# Reshaping a minibinder for a VapC ribonuclease, swap by swap

Our starting design is a helical minibinder of 69 residues. It lays its first helix against a mostly helical patch of its target, a PIN domain ribonuclease of the VapC toxin family.

Target sequence: MSSFVLDNSISAAWCFQDQSTDYTEAVLGSLIAGAEAIVPAIWKLELANALVVAERRKKIAPEKSARFLRDLQQFAISMDLDGLEYVFATVLEHARLYHRSVYDASYLELAHRRRLPLATKDEPLLQAAKTLGISAFQP

Starting design: MDFAELIVKQLVKFFKKNNLSAEEAKKKAKQFGDFLAKAAEAYIELLESGKVDEDDDDELIKLILKAAQ

Here is the predicted structure of the unmutated complex.
């Protein structure tokens, strides 16, 4: 069983076709094949916010958002709560160092601490991950 | 493409890539949640029926999605 850190840029792409790539689809394929996604606590807030913003812009009906979340429950996506201990330490420092939000830095902290690859479409985040010795997840 | 269709697409790719027998696919299907299990069963039934071209992925995905919903 392989584990990886799942950035919201990937999970949002499963809901919004205009964000979909061969890579985001392949990451979903890995979950079907038995891989486990690990996410920081902020991931749920980011995904929920993406749905609310899209609903306000009339890009998706609330019923479709609900179906997306229901279908998403079938996959092994586990939340890591240990990272909350490091928000005022490592997460804050990496956000400053890489000029990323603390939300993005939470993914870096998680991937670094657990020695897991990171699945993301965000090129600056991926570059920061590489500097920390974190590999891109290859499905 | 809606998420349910994307799931079915990836499920079909997984079963084809691993060349699972009908018996192996049924065993794997029991491990899934409700929608995925229905999709896997529909895939098995369609292959066993011989009524669909296995190489026409678009048609296969559409039939599976219809059966699983």
């Amino acid at each position: 069983m392989s584990s990886f850190v799942l950035d919201n840029s990937i999970s949002a792409a499963w809901c919004f076709q205009d964000q979909s790539t061969d890579y985001t689809e392949a990451v979903l394929g890995s979950l079907i094949a038995g891989a486990e996604a690990i996410v920081p606590a902020i991931w749920k807030l980011e995904l929920a916010n993406a749905l609310v913003v899209a609903e306000r812009r009339k890009k998706i009906a609330p019923e479709k958002s609900a179906r997306f979340l229901r279908d998403l429950q079938q996959f092994a996506i586990s939340m890591d709560l240990d990272g909350l201990e490091y928000v005022f330490a490592t997460v804050l420092e990496h956000a400053r160092l890489y000029h990323r939000s603390v939300y993005d830095a939470s993914y870096l902290e998680l991937a670094h601490r657990r020695r897991l690859p990171l699945a993301t479409k965000d090129e600056p985040l991926l570059q920061a991950a590489k500097t920390l010795g974190i590999s891109a997840f290859q499905p | 493409m809606d998420f349910a269709e994307l799931i079915v697409k990836q499920l079909v790719k997984f079963f084809k890539k691993n060349n699972l027998s009908a018996e192996e696919a049924k065993k794997k299907a029991k491990q899934f949640g409700d929608f995925l299990a229905k999709a896997a069963e529909a895939y098995i039934e369609l292959l066993e029926s011989g009524k669909v071209d296995e190489d026409d992925d678009d048609e296969l995905i559409k039939l599976i999605l219809k059966a699983a919903q």

The binder's Phe3 sits among the target's Trp14, Leu28, Phe68, Asp71, Leu72 and Phe75. Further along that helix, Leu6, Ile7, Gln10, Leu11 and Phe14 also meet the target, while Lys9 forms a salt bridge with target Glu25. The binder's Met1 and Leu36 make backbone hydrogen bonds to target Gln17 and Gln74, respectively.

No experiment stands behind these structures or binding outcomes; all are predictions. Each round edits the best design so far and is judged against it.

## Round 1: Phe14→Ala

True or false: compared with the starting design, Phe14→Ala changes binding very little.

Result: False; predicted binding deteriorates.

The ring of the binder's Phe14 covers target Ile32 and Ala33, whereas alanine only grazes Ile32. Losing that hydrophobic cover probably costs more than is recovered by new contacts from binder residues 32 to 34. Phe14 stays.

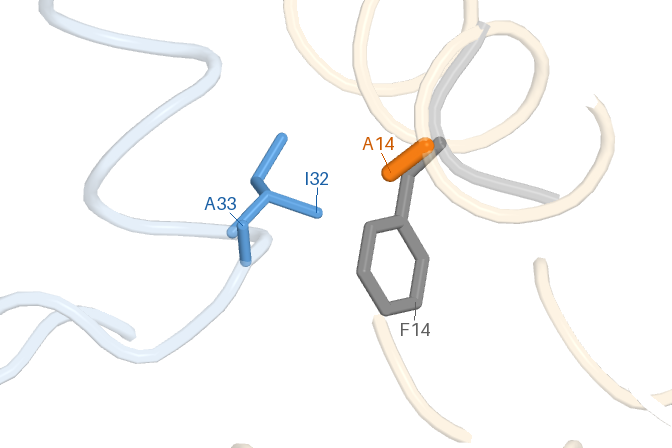
Phe14→Ala beside target Ile32 and Ala33, with the old side chain in gray, the new one in orange and target residues in blue. The close-ups each come from a single predicted structure, whose polar contacts are dashed; the text follows the consensus of the predictions, so the two can differ.

## Round 2: Leu11→Pro

Would Leu11→Pro compromise the binder's hold on the target?

Result: Yes, the hold is predicted to suffer badly.

Leu11 rests against target Ile32, and with proline the binder has no reliable placement. Proline lacks the backbone NH that a helix needs, so it plausibly distorts the main binding helix. The swap is dropped.

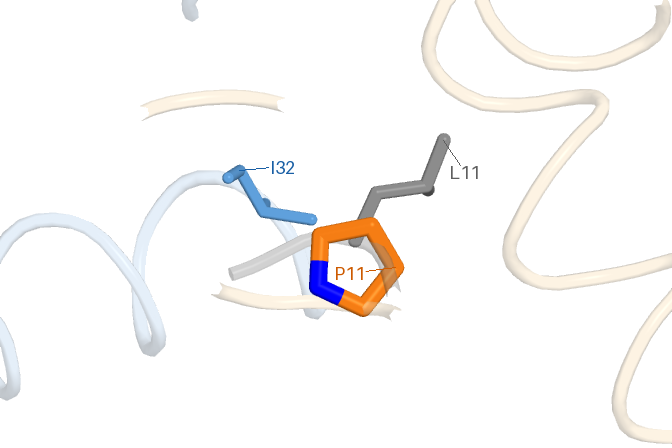
Leu11→Pro beside target Ile32.

## Round 3: Phe3→Leu

Would the binder bind better or worse after Phe3→Leu?

Result: Worse, according to the prediction.

Leucine still reaches target Leu28, Phe68, Asp71 and Leu72, but loses Trp14 and Phe75. Being hydrophobic seems insufficient here: it may take a broad, flat ring to span this pocket. Phe3 is retained.

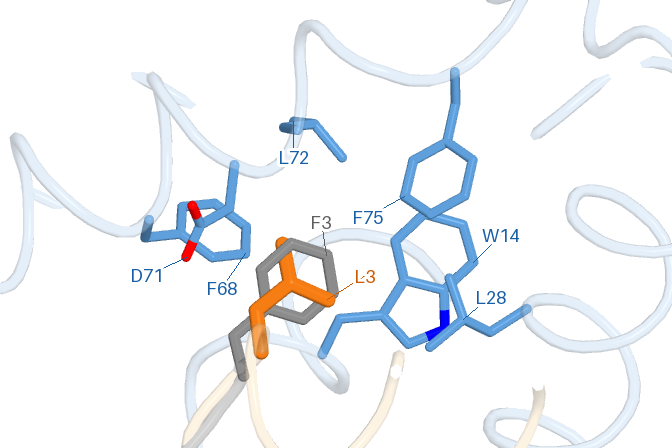
Phe3→Leu among target Trp14, Leu28, Phe68, Asp71, Leu72 and Phe75.

## Round 4: Phe3→Tyr

How does binding shift, if at all, with Phe3→Tyr?

Result: Predicted binding shifts sharply downward.

Tyrosine adds only a hydroxyl to the ring, yet the binder's position becomes uncertain. The largely nonpolar pocket that holds Phe3 may offer that group neither room nor a suitable hydrogen bond partner. The starting design stands.

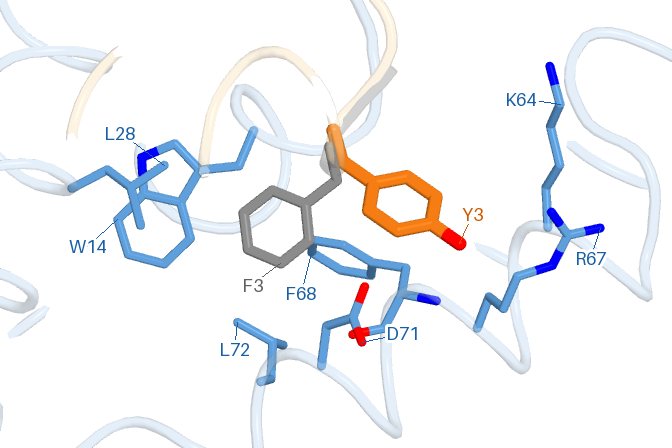
Phe3→Tyr with target residues including Trp14, Lys64, Arg67, Phe68 and Asp71.

## Round 5: Ile7→Val

What consequence does Ile7→Val have for binding?

Result: Essentially none; predicted binding is about the same.

Both side chains reach from the first helix to target Phe75, so isoleucine's extra carbon appears dispensable. With nothing gained, the swap is not carried forward.

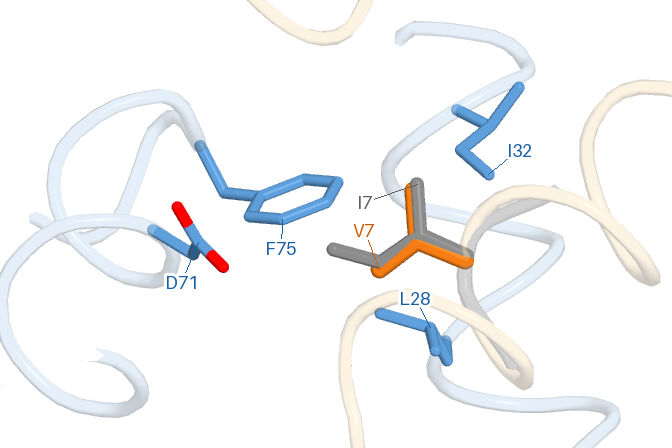
Ile7→Val near target Leu28, Ile32, Asp71 and Phe75.

## Round 6: Gly33→Asp

True or false: Gly33→Asp changes binding very little.

Result: False; predicted binding deteriorates severely.

Gly33 lies in a binder loop and only brushes target Gln74, but the aspartate variant finds no dependable binding arrangement. The loop may need glycine's backbone freedom, or may lack space for a charged side chain. Gly33 stays.

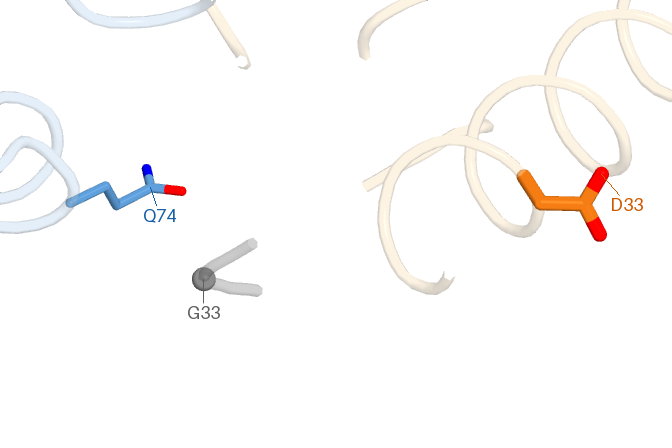
Gly33→Asp near target Gln74, with the variant laid onto the earlier design's pose.

## Round 7: Leu63→Ile

Is Leu63→Ile likely to compromise the binder's hold?

Result: Unlikely; the hold is predicted to tighten.

Position 63 lies in the binder's fourth helix, where neither residue keeps in contact with the target, so the contacts do not explain the gain. A change in the binder's internal packing is one possibility. The Ile63 variant becomes the best design so far.

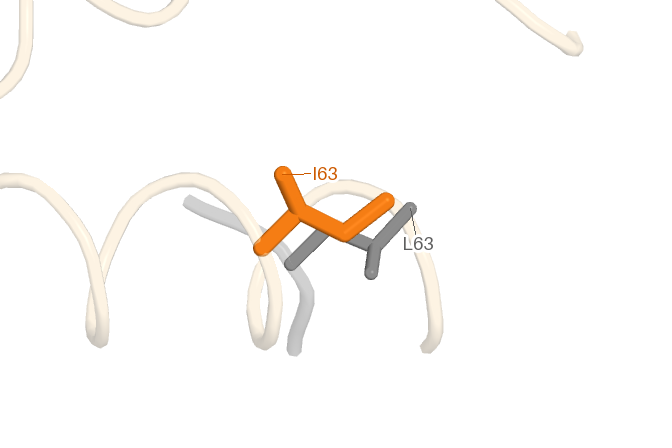
Leu63→Ile, with no target residue close enough to draw.

## Round 8: Leu6→Gln

Would the binder bind better or worse after Leu6→Gln?

Result: Neither; binding is expected to be similar.

Leu6 lies against target Trp14, Glu25 and Leu28. Glutamine trades this packing for a hydrogen bond to the backbone of Trp14. Meanwhile, binder Gln10 slips off target Glu25, and binder Leu11 off target Ile32. The polar gain may roughly offset these losses. Leu6 remains.

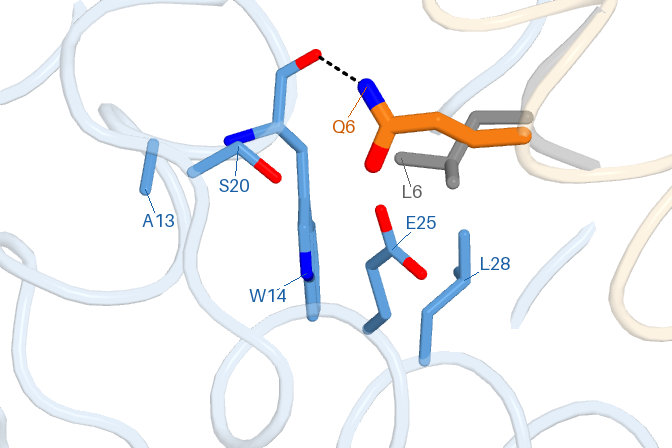
Leu6→Gln near target Ala13, Trp14, Ser20, Glu25 and Leu28.

## Round 9: Leu6→Ile

Which way does binding shift, if at all, with Leu6→Ile?

Result: Predicted binding hardly shifts.

Isoleucine keeps leucine's contacts with target Glu25 and Leu28 but misses Trp14, and binder Gln10 loses touch with target Leu28. Taken with the glutamine result, this suggests a forgiving position. The swap is not kept.

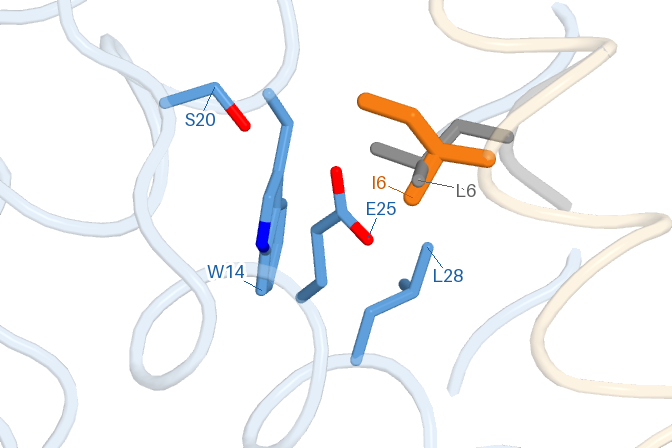
Leu6→Ile near target Trp14, Ser20, Glu25 and Leu28.

## Round 10: Phe3→Leu

What does Phe3→Leu do to binding now that the binder carries Ile63?

Result: Predicted binding becomes weaker.

As in round 3, leucine fails to reach target Trp14 and Phe75, which phenylalanine touches. Seeing the same loss in a second background strengthens the case that these aromatic neighbors matter. Phe3 stays.

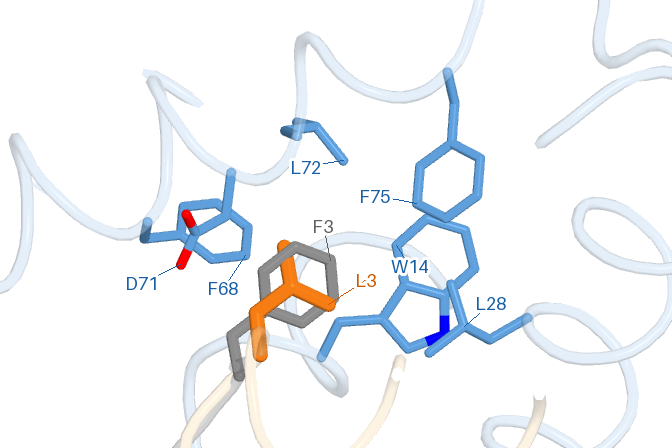
Phe3→Leu among target Trp14, Leu28, Phe68, Asp71, Leu72 and Phe75.

## Round 11: Ala4→Gly + Leu11→Lys

True or false: Ala4→Gly + Leu11→Lys changes binding very little.

Result: False; computed binding deteriorates greatly.

Beforehand, Ala4 skims target Asp71 and Leu11 leans on target Ile32. Afterward, the binder cannot be placed with confidence. Glycine may loosen the first helix, and lysine brings a charge to a nonpolar contact, but their effects cannot be separated. Both are dropped.

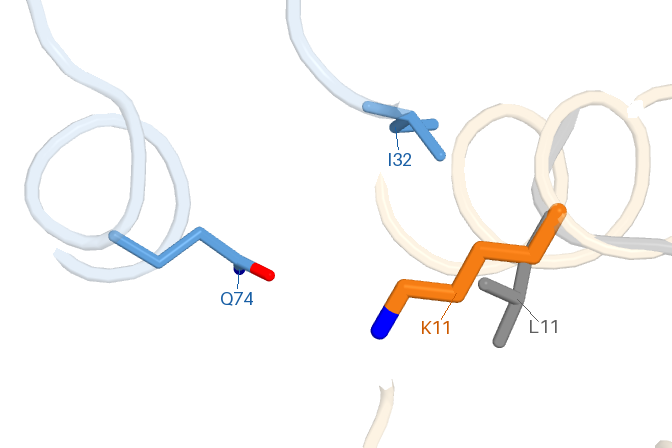
The Leu11→Lys swap near target Ile32 and Gln74.

## Round 12: Phe32→Val + Phe35→Gln

Would Phe32→Val + Phe35→Gln compromise the binder's hold?

Result: Yes, the predicted hold is far weaker.

The binder's Phe32, in a loop, lightly touches target Ile32, while valine makes no lasting contact. In the third helix, Phe35 grazes target Gln74, and its replacement grazes both Asp71 and Gln74. Such faint contacts hardly explain so large a drop; perhaps one or both rings support the binder's own shape. Neither swap is kept.

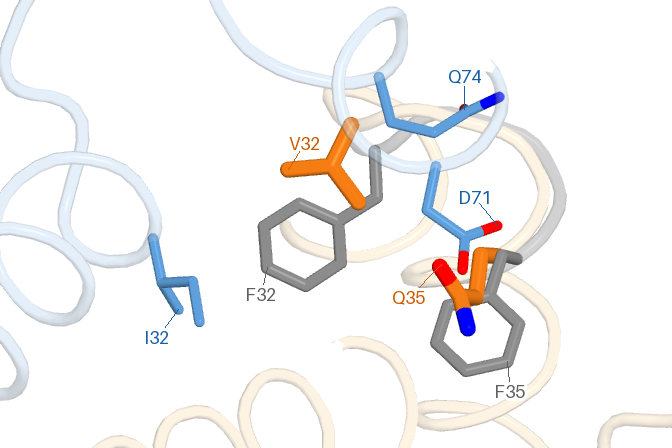
Phe32→Val + Phe35→Gln near target Ile32, Asp71 and Gln74.

## Round 13: Asp55→Leu

Would the binder bind better or worse after Asp55→Leu?

Result: Better, the prediction says.

Neither residue at this binder loop position steadily touches the target, and binder Leu11 even loses its contact with target Ile32. The interface offers no explanation, so any benefit is presumably indirect. Leu55 joins Ile63 in the best design so far.

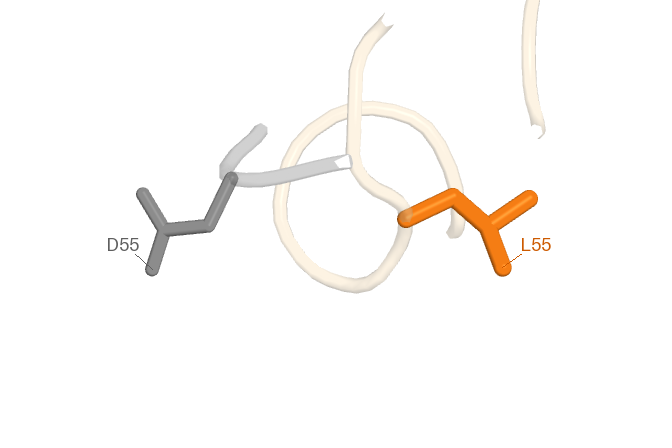
Asp55→Leu, with the old binder laid onto the new pose and no target residue close enough to draw.

## Round 14: Met1→Tyr

How does binding shift, if at all, with Met1→Tyr?

Result: It shows no real shift in the prediction.

At this stage Met1 only just reaches target Gln17. Tyrosine spreads over target Trp14, Cys15, Phe16, Gln17 and Ser20, hydrogen bonds to Ser20 and the backbone of Ala13, and makes a backbone hydrogen bond to Lys64. More contacts need not mean a better design, perhaps because pinning down a flexible chain end has its own cost. Met1 remains.

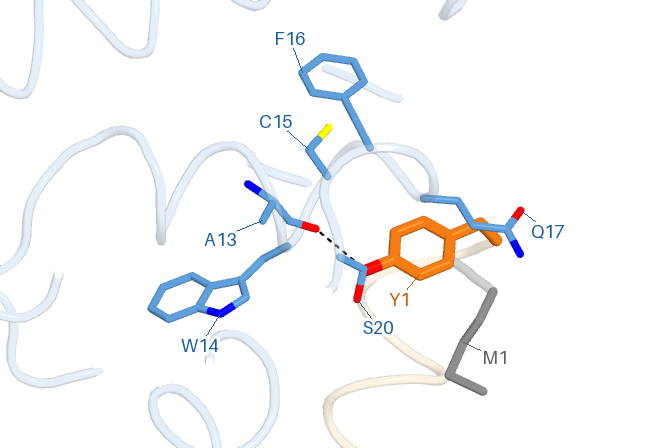
Met1→Tyr beside target Ala13 through Gln17 and Ser20.

## Round 15: Phe32→Ile

What consequence does Phe32→Ile have for binding?

Result: Modelled binding becomes much weaker.

The binder's Phe32 makes only glancing contact with target Ile32, yet this swap alone leaves no convincing bound arrangement. Like valine in round 12, isoleucine branches close to the backbone and has no ring. Either feature could upset this loop. The swap is dropped.

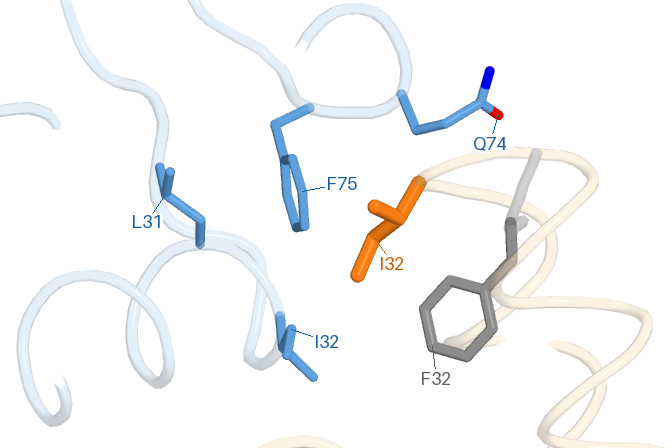
Phe32→Ile near target Leu31, Ile32, Gln74 and Phe75.

## Round 16: Lys9→Glu + Leu36→Asn

True or false: Lys9→Glu + Leu36→Asn changes binding very little.

Result: True, as far as the prediction goes.

The salt bridge from Lys9 to target Glu25 gives way to neighboring negative charges. Asn36 keeps the backbone hydrogen bond to target Gln74 but loses leucine's contact with Phe75, and binder Phe35 comes away from target Gln74. A new hydrogen bond from binder Lys28 to the backbone of target Ala33 may compensate, and water may screen the charges. Neither swap is carried forward.

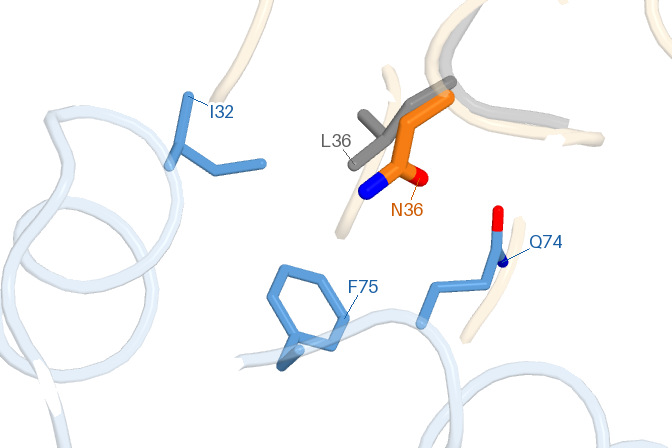
The Leu36→Asn swap near target Ile32, Gln74 and Phe75.

## Round 17: Ile7→Pro + Gln10→Arg

Is Ile7→Pro + Gln10→Arg likely to compromise the binder's hold?

Result: Yes, a large loss is predicted.

Ile7 meets target Phe75, and Gln10 lies along target Glu25, Leu28 and Gly29. With both replaced, no trustworthy pose emerges. Proline in the first helix is a natural suspect after round 2, but bulky arginine could also crowd the interface. Both are discarded.

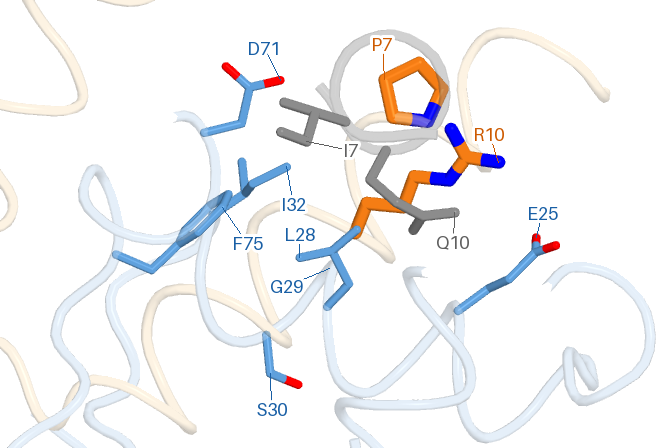
Ile7→Pro + Gln10→Arg laid onto the earlier design's pose, near target residues including Glu25, Leu28, Gly29 and Phe75.

## Round 18: Ile7→Gln + Phe32→Tyr

Would the binder bind better or worse after Ile7→Gln + Phe32→Tyr?

Result: Better; predicted binding improves.

Gln7 preserves isoleucine's contact with target Phe75 and adds a hydrogen bond to Asp71. Where Phe32 merely brushes target Ile32, Tyr32 settles against it and hydrogen bonds to its backbone. Both swaps pair packing with a polar bond, which may explain the gain, though neither is tested alone.

Elsewhere, binder Asp2 gains a salt bridge with target Lys64, and binder Lys28 rests on target Ala33 and bonds to its backbone. In exchange, binder Phe14 leaves target Ile32, and binder Phe35 and Leu36 let go of target Gln74. Both swaps are kept.

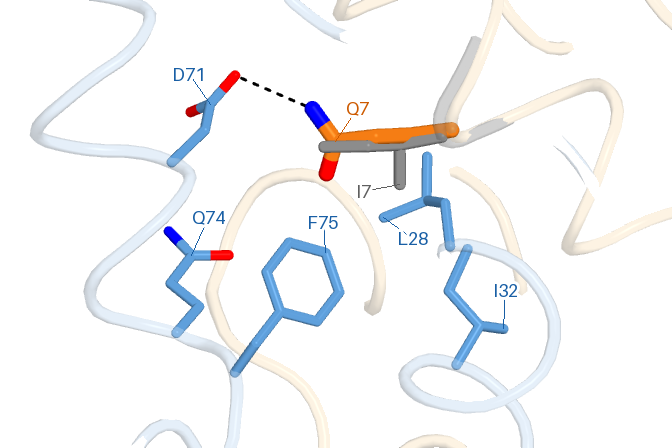
The Ile7→Gln swap near target Leu28, Ile32, Asp71, Gln74 and Phe75.

## The final design

The best design overall carries Ile7→Gln + Phe32→Tyr + Asp55→Leu + Leu63→Ile. It is predicted to bind far better than the starting design, and its interface is modelled with confidence.

Final sequence: MDFAELQVKQLVKFFKKNNLSAEEAKKKAKQYGDFLAKAAEAYIELLESGKVDELDDDELIKIILKAAQ

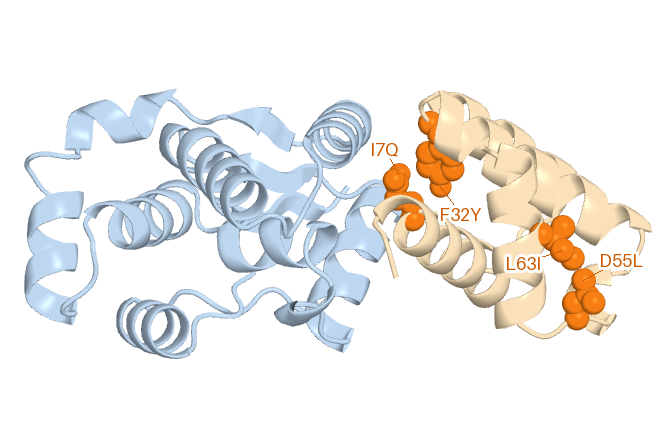
The final complex, with the target in pale blue, the binder in pale orange and side chains that differ from the start as orange spheres.

## What this target wants from a binder

The predictions favor an intact first helix with phenylalanine at position 3, filling the pocket lined by target Trp14, Leu28, Phe68, Leu72 and Phe75. Leucine falls short there, and tyrosine does much worse. At binder position 14, a large hydrophobic side chain near target Ala33 is preferred over alanine.

Around these anchors, the predictions favor side chains that both pack and hydrogen bond, at least in combination: binder Gln7 against target Asp71 and Phe75, and binder Tyr32 against target Ile32. That binder loop appears to need an aromatic ring at 32, and prefers glycine to aspartate at 33. Binder positions 1, 6, 9 and 36 touch the target but tolerate the swaps tried, the last two as a pair. Away from the interface, Leu55 and Ile63 each help for reasons the contacts do not reveal.

The predictions argue against proline in the first helix and against side chains that branch near the backbone at position 32. They also disfavor the pairs Ala4→Gly + Leu11→Lys and Phe32→Val + Phe35→Gln. Even a residue that scarcely touches the target can be costly to replace.